# Reworking an antibody Fv against UPF0235 protein A2384_04735

The starting design is an antibody Fv whose variable domains, VH and VL, cup the C-terminal tail of its target, UPF0235 protein A2384_04735.

Target: MFDSLIAELAEKGIVRFFVRARPGAQRTEATEKMDDESIKISVAAPPEGGKANAALIKFLAKEFTVPAANVKIVSGKTARMKLVQIRLLGL

Starting design: VH: EVQLVESGGGLVKPGGSLRLSCAASGFTSNTPFMHWVRQTPEKRLEWVATIYVKSGATYFPDSVKGRFTISRDNAKNSLYLQMNSLRAEDTAVYYCARTALSDDGDTPLGMDVWGQGTTVTVSS VL: DIVMTQTPLSLSVTPGQPASISCKSSQRLDDSDLPAYLNWYLQKPGQSPQLLIYYVSNRASGVPDRFSGSGSGTDFTLKISRVEAEDVGVYYCMQMRTLVKTFGGGTKVEIK

Computed backbone of the complex, before any changes:
Amino acid sequence: MFDSLIAELAEKGIVRFFVRARPGAQRTEATEKMDDESIKISVAAPPEGGKANAALIKFLAKEFTVPAANVKIVSGKTARMKLVQIRLLGL
Amino acid sequence: EVQLVESGGGLVKPGGSLRLSCAASGFTSNTPFMHWVRQTPEKRLEWVATIYVKSGATYFPDSVKGRFTISRDNAKNSLYLQMNSLRAEDTAVYYCARTALSDDGDTPLGMDVWGQGTTVTVSS
Amino acid sequence: DIVMTQTPLSLSVTPGQPASISCKSSQRLDDSDLPAYLNWYLQKPGQSPQLLIYYVSNRASGVPDRFSGSGSGTDFTLKISRVEAEDVGVYYCMQMRTLVKTFGGGTKVEIK
């Protein structure tokens, strides 16, 4: 699901992409790559208190094998559509 | 326990080639990057190659770019450094190293595991 | 490339006394979003480098609490509160802010 984004990160040292977050799921997983290139991700955390955002960040950090600090929601922290940035730093 | 063991060092004439190997054991999925770092006779440490394990992408400083290649054999858990067009200034002890993430995945540990090194001497 | 400058080049310390090593970078290693990726290594005589401090101030596994790191921006410090005989060797700082990793020139610590 993330292979093209990982390749862009490796080439440019940075990648930005849209995530459609679905909180309250049983497990955190990428479920679909949309026609607009956004990634639908179900999140095993409630939406309130920033818990879904924290779980999303940890999931993406593991998928890209980068520190959680290198994964940032740069826009849409309170929205279902989030702009995520990943940087290839400190490695 | 992660262990790295380098081999393949030796004496080579300028313009020659040499291939270094790094055998890894005890490797974990929390290893985003593997590296080659060299130590000159003056005891300076110089980074010379990195591979991003997830993508296979490779990175080099300008001093060796175009002359050195790094590769990984996933089946053997081995890392290689191919050195071509060697120069006297490439004389060094070559270390294999890896970067890991902390157990919670939040924090890069830096180059937390190093091998014992293998000596490359480039001399007429 | 980010140039890393260590001072002093060498340090001769009476056992039990403190030691302090400075590492300065030619560019900031942190920003509002990211902390500094600055590490410290010790190379004991006849050994390969070993990680002491990562992420400015975190001790690696097994590193005694007499070692501490601090700093921000371009200025970083390693302190040894009480130098012991086993602390002899060359200390290096390293930045991993960029994919081009660079090391300081080293600080030799010895017992007098």

Every structure and outcome here comes from computed models of the complex, not from measurement. Numbering runs sequentially along each chain, with no antibody scheme. Binder residues are tagged VH or VL, and untagged residues are the target's.

The tail, Leu88 to Leu91, is mostly hydrophobic and lies among VH Phe33, VL Tyr37, VL Met96 and their neighbours. On one side, CDR-H2 reaches the helical residues Ile6 and Ala10, while CDR-H3 rests on the loop around Pro67. On the other, VL Asp33 forms a salt bridge with Lys72. Each trial makes replacements in the template, meaning the best design so far.

## Trial 1: VH D104T

VH Asp104, in CDR-H3, only grazes Lys58. Scored against the target, the variant shows no real change in predicted affinity, so the template stays. Threonine finds no lasting contact, which suggests that the negative charge contributes little in this pose.

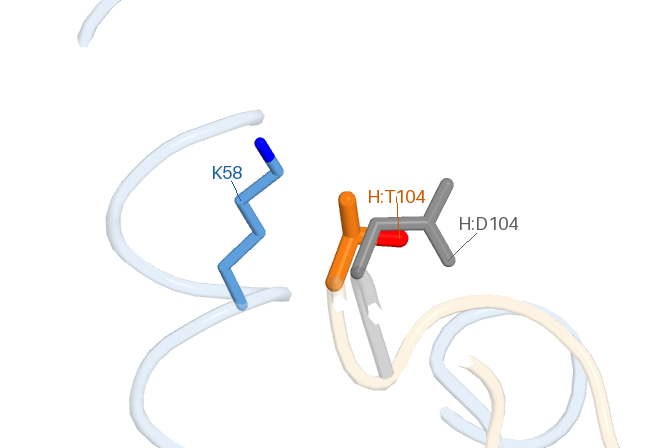
VH D104T near Lys58, with the old side chain in gray, the new one in orange and target residues in blue. Here and below, any dashes link polar atoms that lie close in one sampled model; the discussion ignores those that don't recur across predictions.

## Trial 2: VH K54M

VH Lys54, in CDR-H2, rests against Ile6 and hydrogen-bonds to the Glu63 backbone. With methionine installed, the Fv is predicted to be an inferior binder, and lysine stays. The variant has no reliable modelled placement. Methionine cannot donate that hydrogen bond, but this is only a possible explanation.

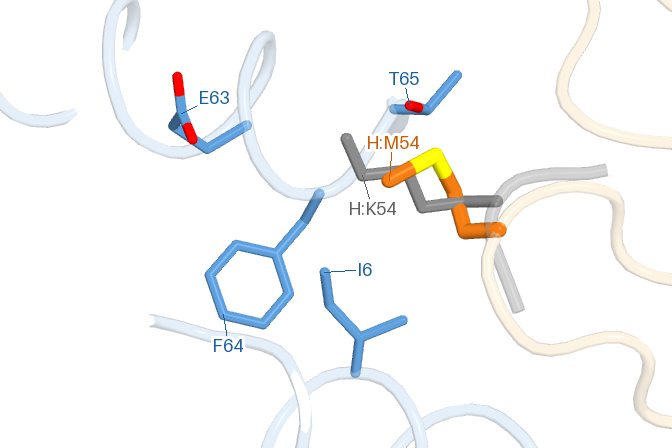
VH K54M with Ile6, Glu63, Phe64 and Thr65.

## Trial 3: VH D104K

This replacement reverses the charge at VH Asp104, at the edge of contact with Lys58. What it produces is essentially unaltered predicted binding, and it is not kept. Lysine, like threonine, makes no steady contact, so charge here seems to matter little in this template.

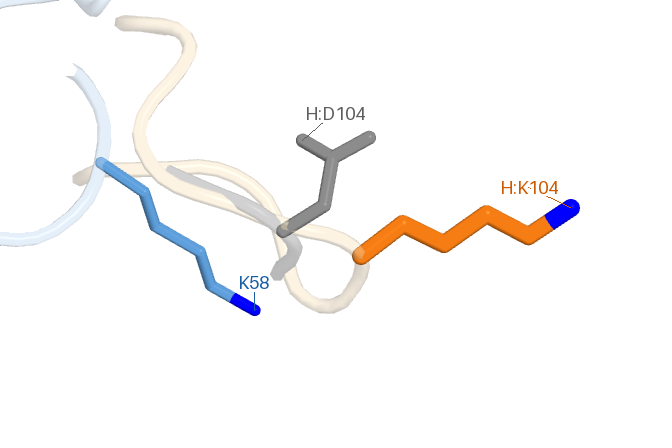
VH D104K near Lys58.

## Trial 4: VL L34H

VL Leu34, in CDR-L1, lies against Ala69, Arg87 and Leu89. The computed verdict on histidine is neutral, so leucine stays. Histidine merely brushes Arg87, and VL Tyr37 loses its hydrogen bond to Asn70, while VH Lys54 gains contact with Thr65. The contacts do not make clear why these losses cost so little.

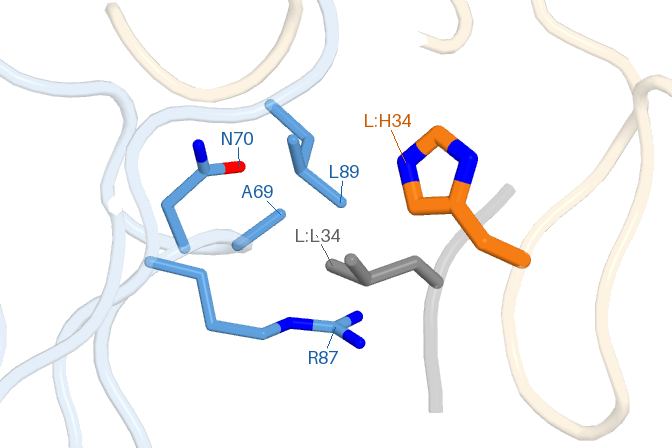
VL L34H with Ala69, Asn70, Arg87 and Leu89.

## Trial 5: VH Y52W

VH Tyr52, in CDR-H2, touches Ala10 and Leu88 and hydrogen-bonds to the Phe64 backbone. Once tryptophan is introduced, the modelled interaction strengthens, and this variant becomes the template.

The larger ring gives up that bond but covers Ile6 and Leu9 as well as Ala10 and Leu88. It probably fills the hydrophobic patch between helix and tail more completely. Elsewhere, VL Asp33 gains a salt bridge with Arg87, and VH Asp106 lifts off Ala68.

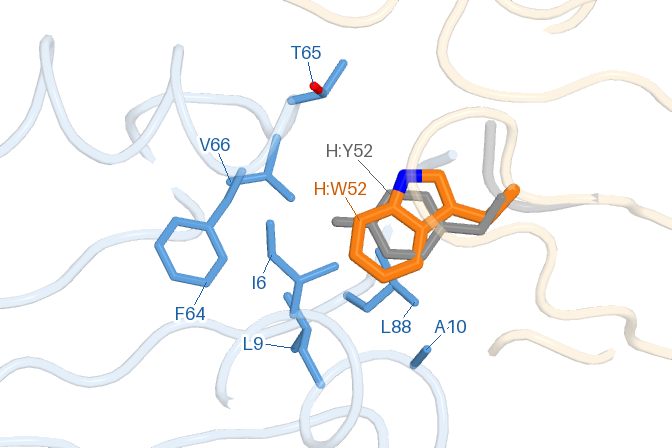
VH Y52W among target residues including Ile6, Leu9, Ala10 and Leu88.

## Trial 6: VL K101Y

In this template, VL Lys101 of CDR-L3 hydrogen-bonds to the Leu91 backbone. The tyrosine variant comes out with about the same predicted affinity and is not kept. Tyrosine only skims Leu91. VH Phe33 trades Leu88 for Thr65, VH Asp106 meets Lys58, and VL Leu34 leaves Ala69, so gains and losses may cancel.

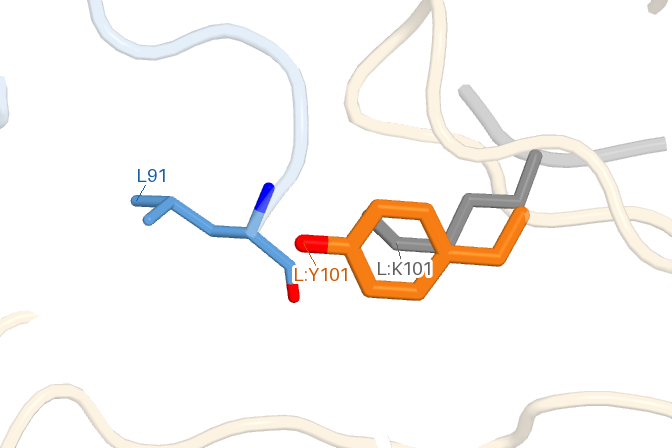
VL K101Y beside Leu91.

## Trial 7: VH L109P

VH Leu109, in CDR-H3, has no consistent contact with the target. With proline in place, the Fv is expected to be a superior binder, and the replacement joins the template.

Proline itself just grazes Gly90. However, VH Trp52 gains a hydrogen bond to Thr65 and VH Tyr59 reaches Leu88, while VH Pro108 leaves Pro67 and VL Leu34 leaves Ala69. Because proline restricts the backbone, the benefit may come through the shape of the loop.

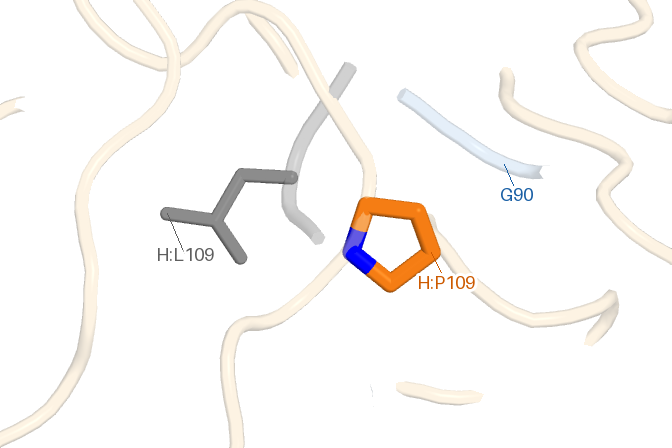
VH L109P beside Gly90.

## Trial 8: VL K101L

VL Lys101 still hydrogen-bonds to the Leu91 backbone. What leucine produces is far weaker predicted binding, so lysine stays. The new side chain scarcely reaches Gly90, though VH Leu101 picks up Thr65.

Losing the bond cannot be the whole story, since tyrosine loses it too at no evident cost. The site may need some polar character, or the newer template may be less forgiving.

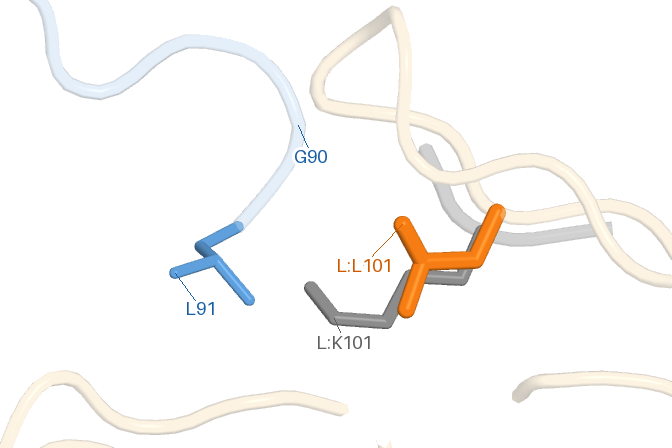
VL K101L with Gly90 and Leu91.

## Trial 9: VH W52M, Y59L and T107W with VL D33E

VH Trp52 covers the hydrophobic patch and bonds to Thr65, while VH Tyr59 bonds to the Ala10 backbone and touches Leu88. VH Thr107 brushes Val66 and Pro67, and VL Asp33 pairs with Lys72.

The computed verdict is a large loss, and the template stands. The model finds no dependable arrangement of the complex. Removing two aromatic rings from CDR-H2 is a plausible cause, but no replacement is isolated.

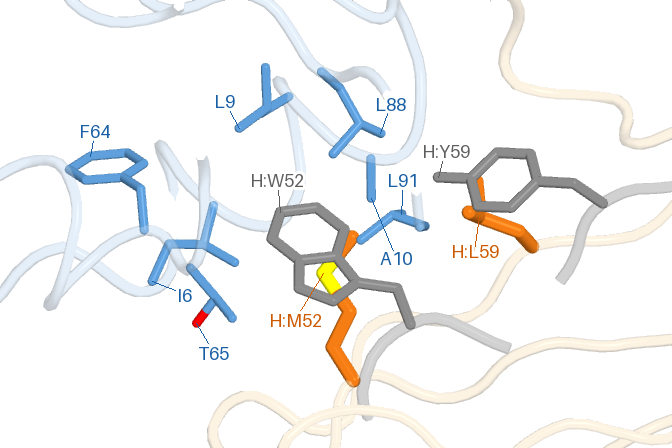
VH W52M and Y59L among target residues including Ile6, Ala10, Thr65 and Leu88.

## Trial 10: VL M96N

VL Met96, in CDR-L3, sits against Gly90 and Leu91 and shares a backbone-to-backbone hydrogen bond with Gly90. Once asparagine is introduced, the predicted interaction strengthens, and the template takes it on.

Asparagine keeps that bond and adds others to the backbones of Gly90 and Leu91, while VL Leu99 gains contact with Leu91. A short amide likely suits this spot because it can satisfy exposed backbone groups that methionine's side chain can only cover.

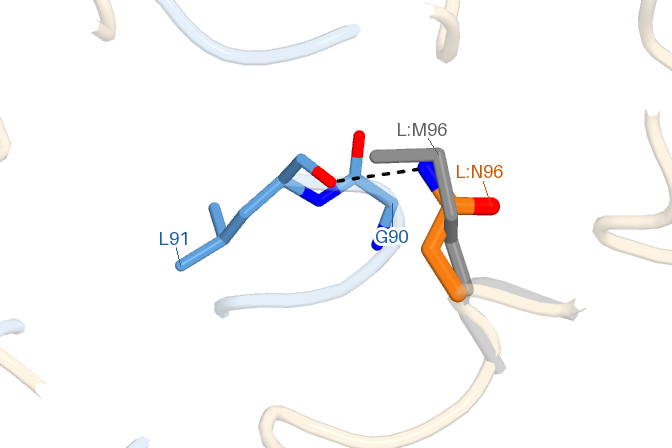
VL M96N with Gly90 and Leu91.

## Trial 11: VH F33S and Y59I with VL D33P and Y37R

VH Phe33 touches Leu91, and VH Tyr59 engages Ala10, Leu88 and Leu91. VL Asp33 pairs with Lys72, while VL Tyr37 bonds to Asn70 and lies over Leu89 and Gly90. This variant shows a large loss in predicted affinity and is dropped.

Serine still touches Leu91, but isoleucine disengages and proline forfeits the salt bridge. Arginine bonds to Asn70 and the Ala69 backbone, yet brings positive charge close to Arg87. VH Trp52 rearranges its contacts, and VL Asn96 loses its backbone-to-backbone bond. Any of these could contribute.

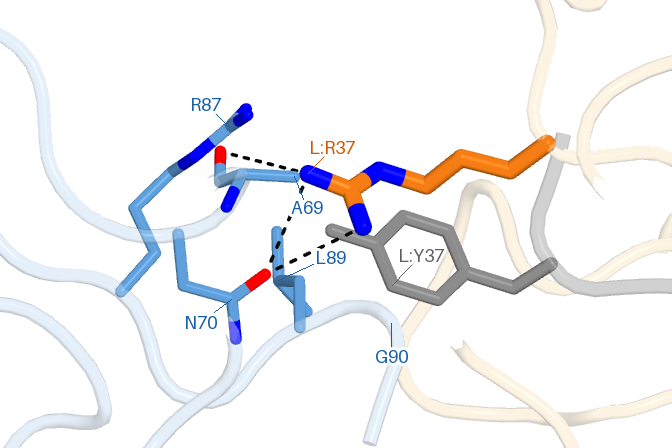
VL Y37R with Ala69, Asn70, Arg87, Leu89 and Gly90.

## Trial 12: VH D106L

VH Asp106, in CDR-H3, now hydrogen-bonds to the Ala68 backbone. With leucine installed, the Fv is predicted to be a poorer binder, so the template is unchanged. Leucine leans on Lys58 instead, and VH Pro108 regains Pro67. In this setting, the added packing apparently fails to repay the lost bond.

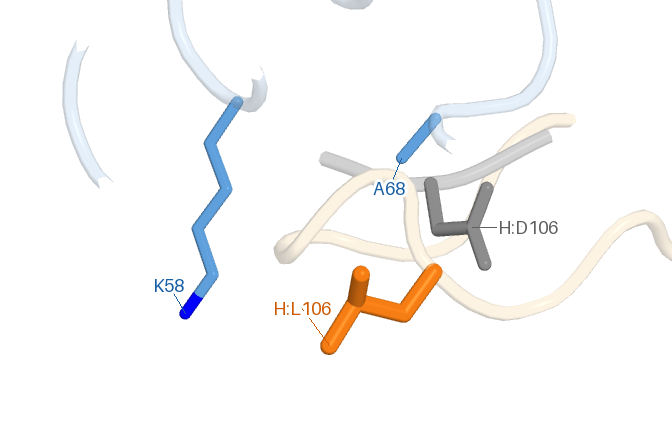
VH D106L with Lys58 and Ala68, the old binder superimposed on the new pose.

## Trial 13: VH P108Y

VH Pro108, also in CDR-H3, makes no steady contact in this template. Tyrosine here produces weaker modelled binding and is set aside.

It nevertheless bonds to the Thr65 backbone and touches Val66, Pro67, Gly90 and Leu91, and VH Lys54 bonds to the Glu63 backbone. Meanwhile VH Pro32 loses Thr65 and VL Leu99 loses Leu88. The ring may disturb its surroundings, but the contacts alone do not explain the result.

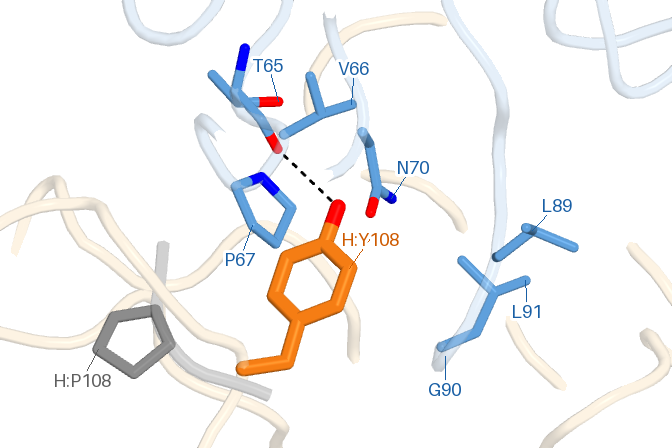
VH P108Y among target residues including Thr65, Val66, Pro67, Gly90 and Leu91.

## Trial 14: VH Y59F, D106L and P108Y with VL L99P

VH Tyr59 and VL Leu99 both touch Leu88 and Leu91, and the tyrosine also bonds to the Ala10 backbone. VH Asp106 bonds to the Ala68 backbone, while VH Pro108 has no stable partner. The computed verdict is a gain, and all four replacements enter the template.

VH Phe59 loses the bond but holds both target leucines, and VL Pro99 keeps Leu91. VH Leu106 lies against Lys58 and Lys62, while VH Tyr108 makes no lasting contact. VH Asp104 now bonds through its backbone to Lys62, VH Thr107 bonds to the Thr65 backbone, and VL Arg97 is no longer close to the like-charged Arg87.

Two of these replacements fare worse alone, so context matters. CDR-H3 may settle differently in the combination, but no single change can take the credit.

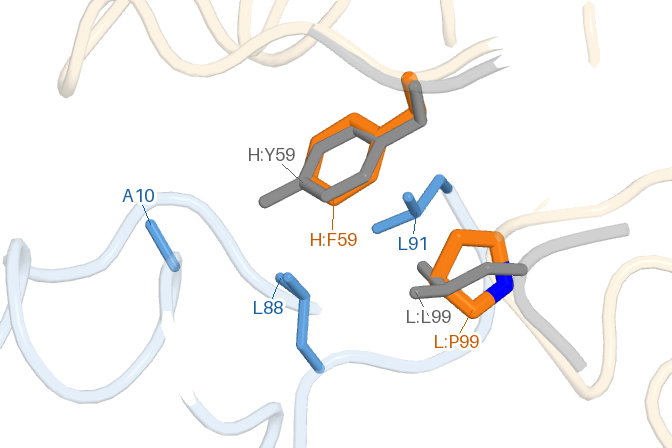
VH Y59F and VL L99P with Ala10, Leu88 and Leu91.

## Trial 15: VH W52R and F59Y with VL N96S and R97W

VH Trp52 and VH Phe59 cover hydrophobic surface on the helix and tail. VL Asn96 bonds to the tail's backbone, and VL Arg97 grazes Leu89 and Gly90. Once these replacements are introduced, the modelled interaction weakens sharply, and none is kept.

Arginine bonds to the Phe64 backbone but abandons the hydrophobic patch, tyrosine hardly reaches Leu88, and serine lacks asparagine's extra bonds. Together these losses probably outweigh VL Trp97 meeting Leu89 and VL Asp31 pairing with Arg87.

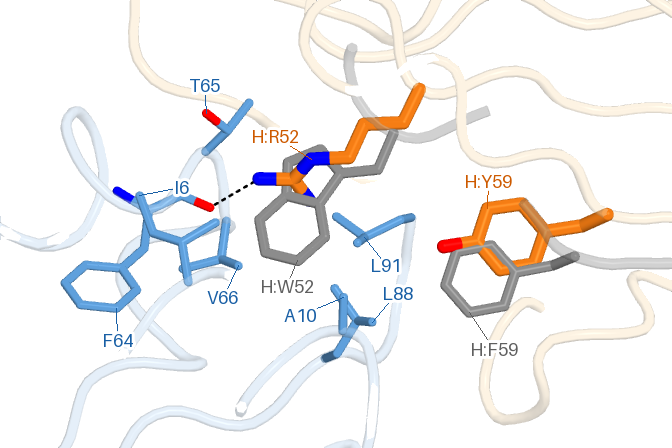
VH W52R and F59Y among target residues including Ile6, Ala10, Phe64, Leu88 and Leu91.

## Trial 16: VL R97K

VL Arg97, in CDR-L3, is in faint contact with Leu89 and Gly90. The lysine variant shows no appreciable change in predicted affinity, so arginine stays. Lysine keeps the charge and skims Leu89, consistent with a peripheral position.

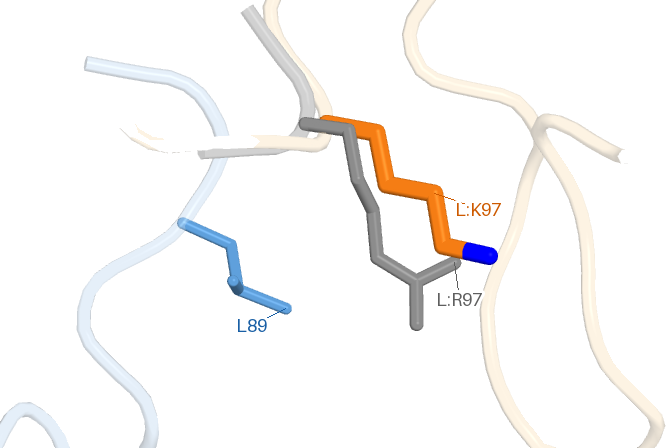
VL R97K beside Leu89.

## Trial 17: VH F33M

VH Phe33, in CDR-H1, presses against Leu88 and Leu91. With methionine in place, the Fv is expected to be an inferior binder, and phenylalanine stays. Methionine holds only Leu91, and VH Thr107 loses its bond to Thr65. A broad, rigid ring probably spans the two leucines better than a flexible chain.

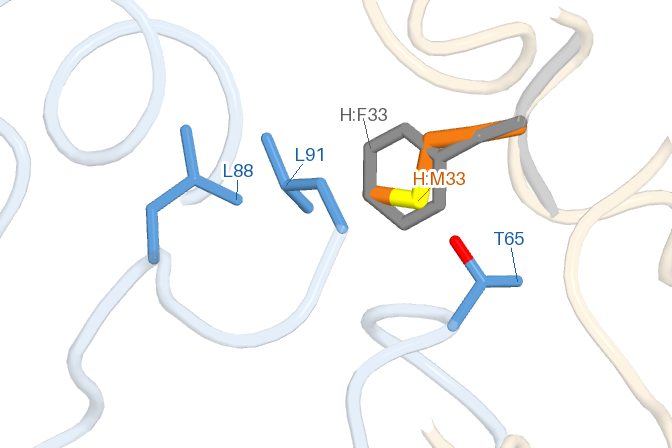
VH F33M with Thr65, Leu88 and Leu91.

## Trial 18: VH F59V and P109E with VL D31K and L34I

VH Phe59 touches Leu88 and Leu91, VH Pro109 rests on Gly90, and VL Leu34 meets Arg87 and Leu89. VL Asp31 has no steady contact. The computed verdict is a large loss, and the template stands.

Valine keeps only Leu91, isoleucine just brushes Arg87, and neither new charged residue finds a stable partner. The Fv shifts, gaining some contacts but breaking the bonds from VH Trp52 to Thr65 and VH Asp104 to Lys62. Looser packing around the tail may be responsible, though the individual effects cannot be separated.

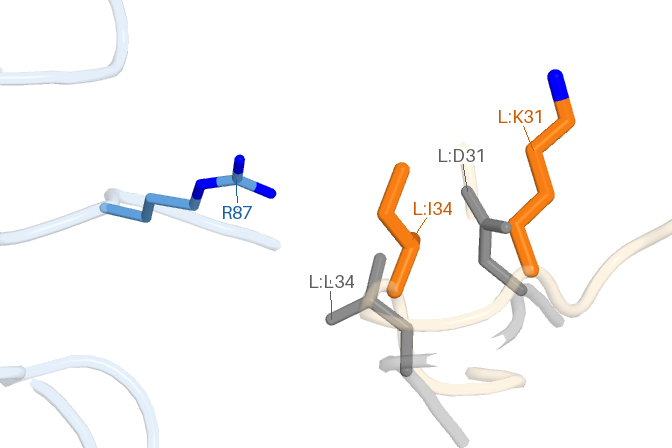
VL L34I and D31K near Arg87, the old binder superimposed on the new pose.

## The final design

The best design overall comes from trial 14 and is predicted to bind far better than the start, with a confidently modelled interface. It carries VH Y52W, Y59F, D106L, P108Y and L109P, plus VL M96N and L99P.

Final design: VH: EVQLVESGGGLVKPGGSLRLSCAASGFTSNTPFMHWVRQTPEKRLEWVATIWVKSGATFFPDSVKGRFTISRDNAKNSLYLQMNSLRAEDTAVYYCARTALSDDGLTYPGMDVWGQGTTVTVSS VL: DIVMTQTPLSLSVTPGQPASISCKSSQRLDDSDLPAYLNWYLQKPGQSPQLLIYYVSNRASGVPDRFSGSGSGTDFTLKISRVEAEDVGVYYCMQNRTPVKTFGGGTKVEIK

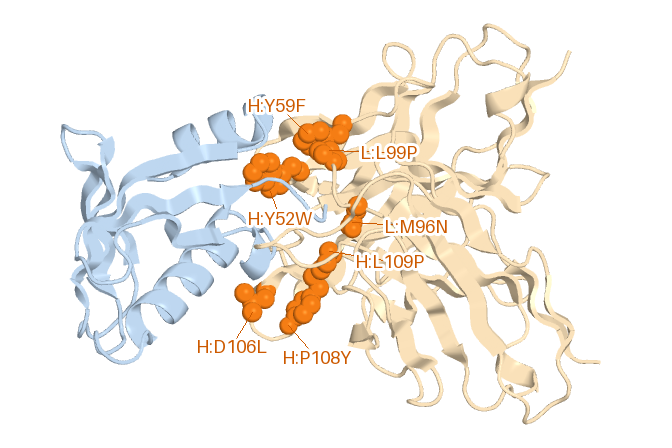
The whole final complex, with the target in pale blue, the binder in pale orange and side chains that differ from the start as orange spheres.

## What this target wants from a binder

The predictions favor aromatic cover for the target's hydrophobic surface: tryptophan at VH 52 across Ile6, Leu9, Ala10 and Leu88, and rings at VH 33 and VH 59 against Leu88 and Leu91. For the tail's backbone they favor polar partners, notably asparagine at VL 96 and lysine at VL 101, although an earlier template tolerates tyrosine there.

Around this core, the best model keeps VH Lys54 against Ile6 and Thr65, VL Tyr37 bonded to Asn70, and acidic VL Asp33 facing Lys72 and Arg87. In CDR-H3, proline is favored at VH 109, whereas VH Leu106 and VH Tyr108 succeed only as part of a combination.

The predictions argue against methionine at VH 33 or VH 54 and leucine at VL 101. With less certainty, because those replacements come in groups, they also disfavor stripping aromatic rings from CDR-H2 or putting positive charge beside Arg87.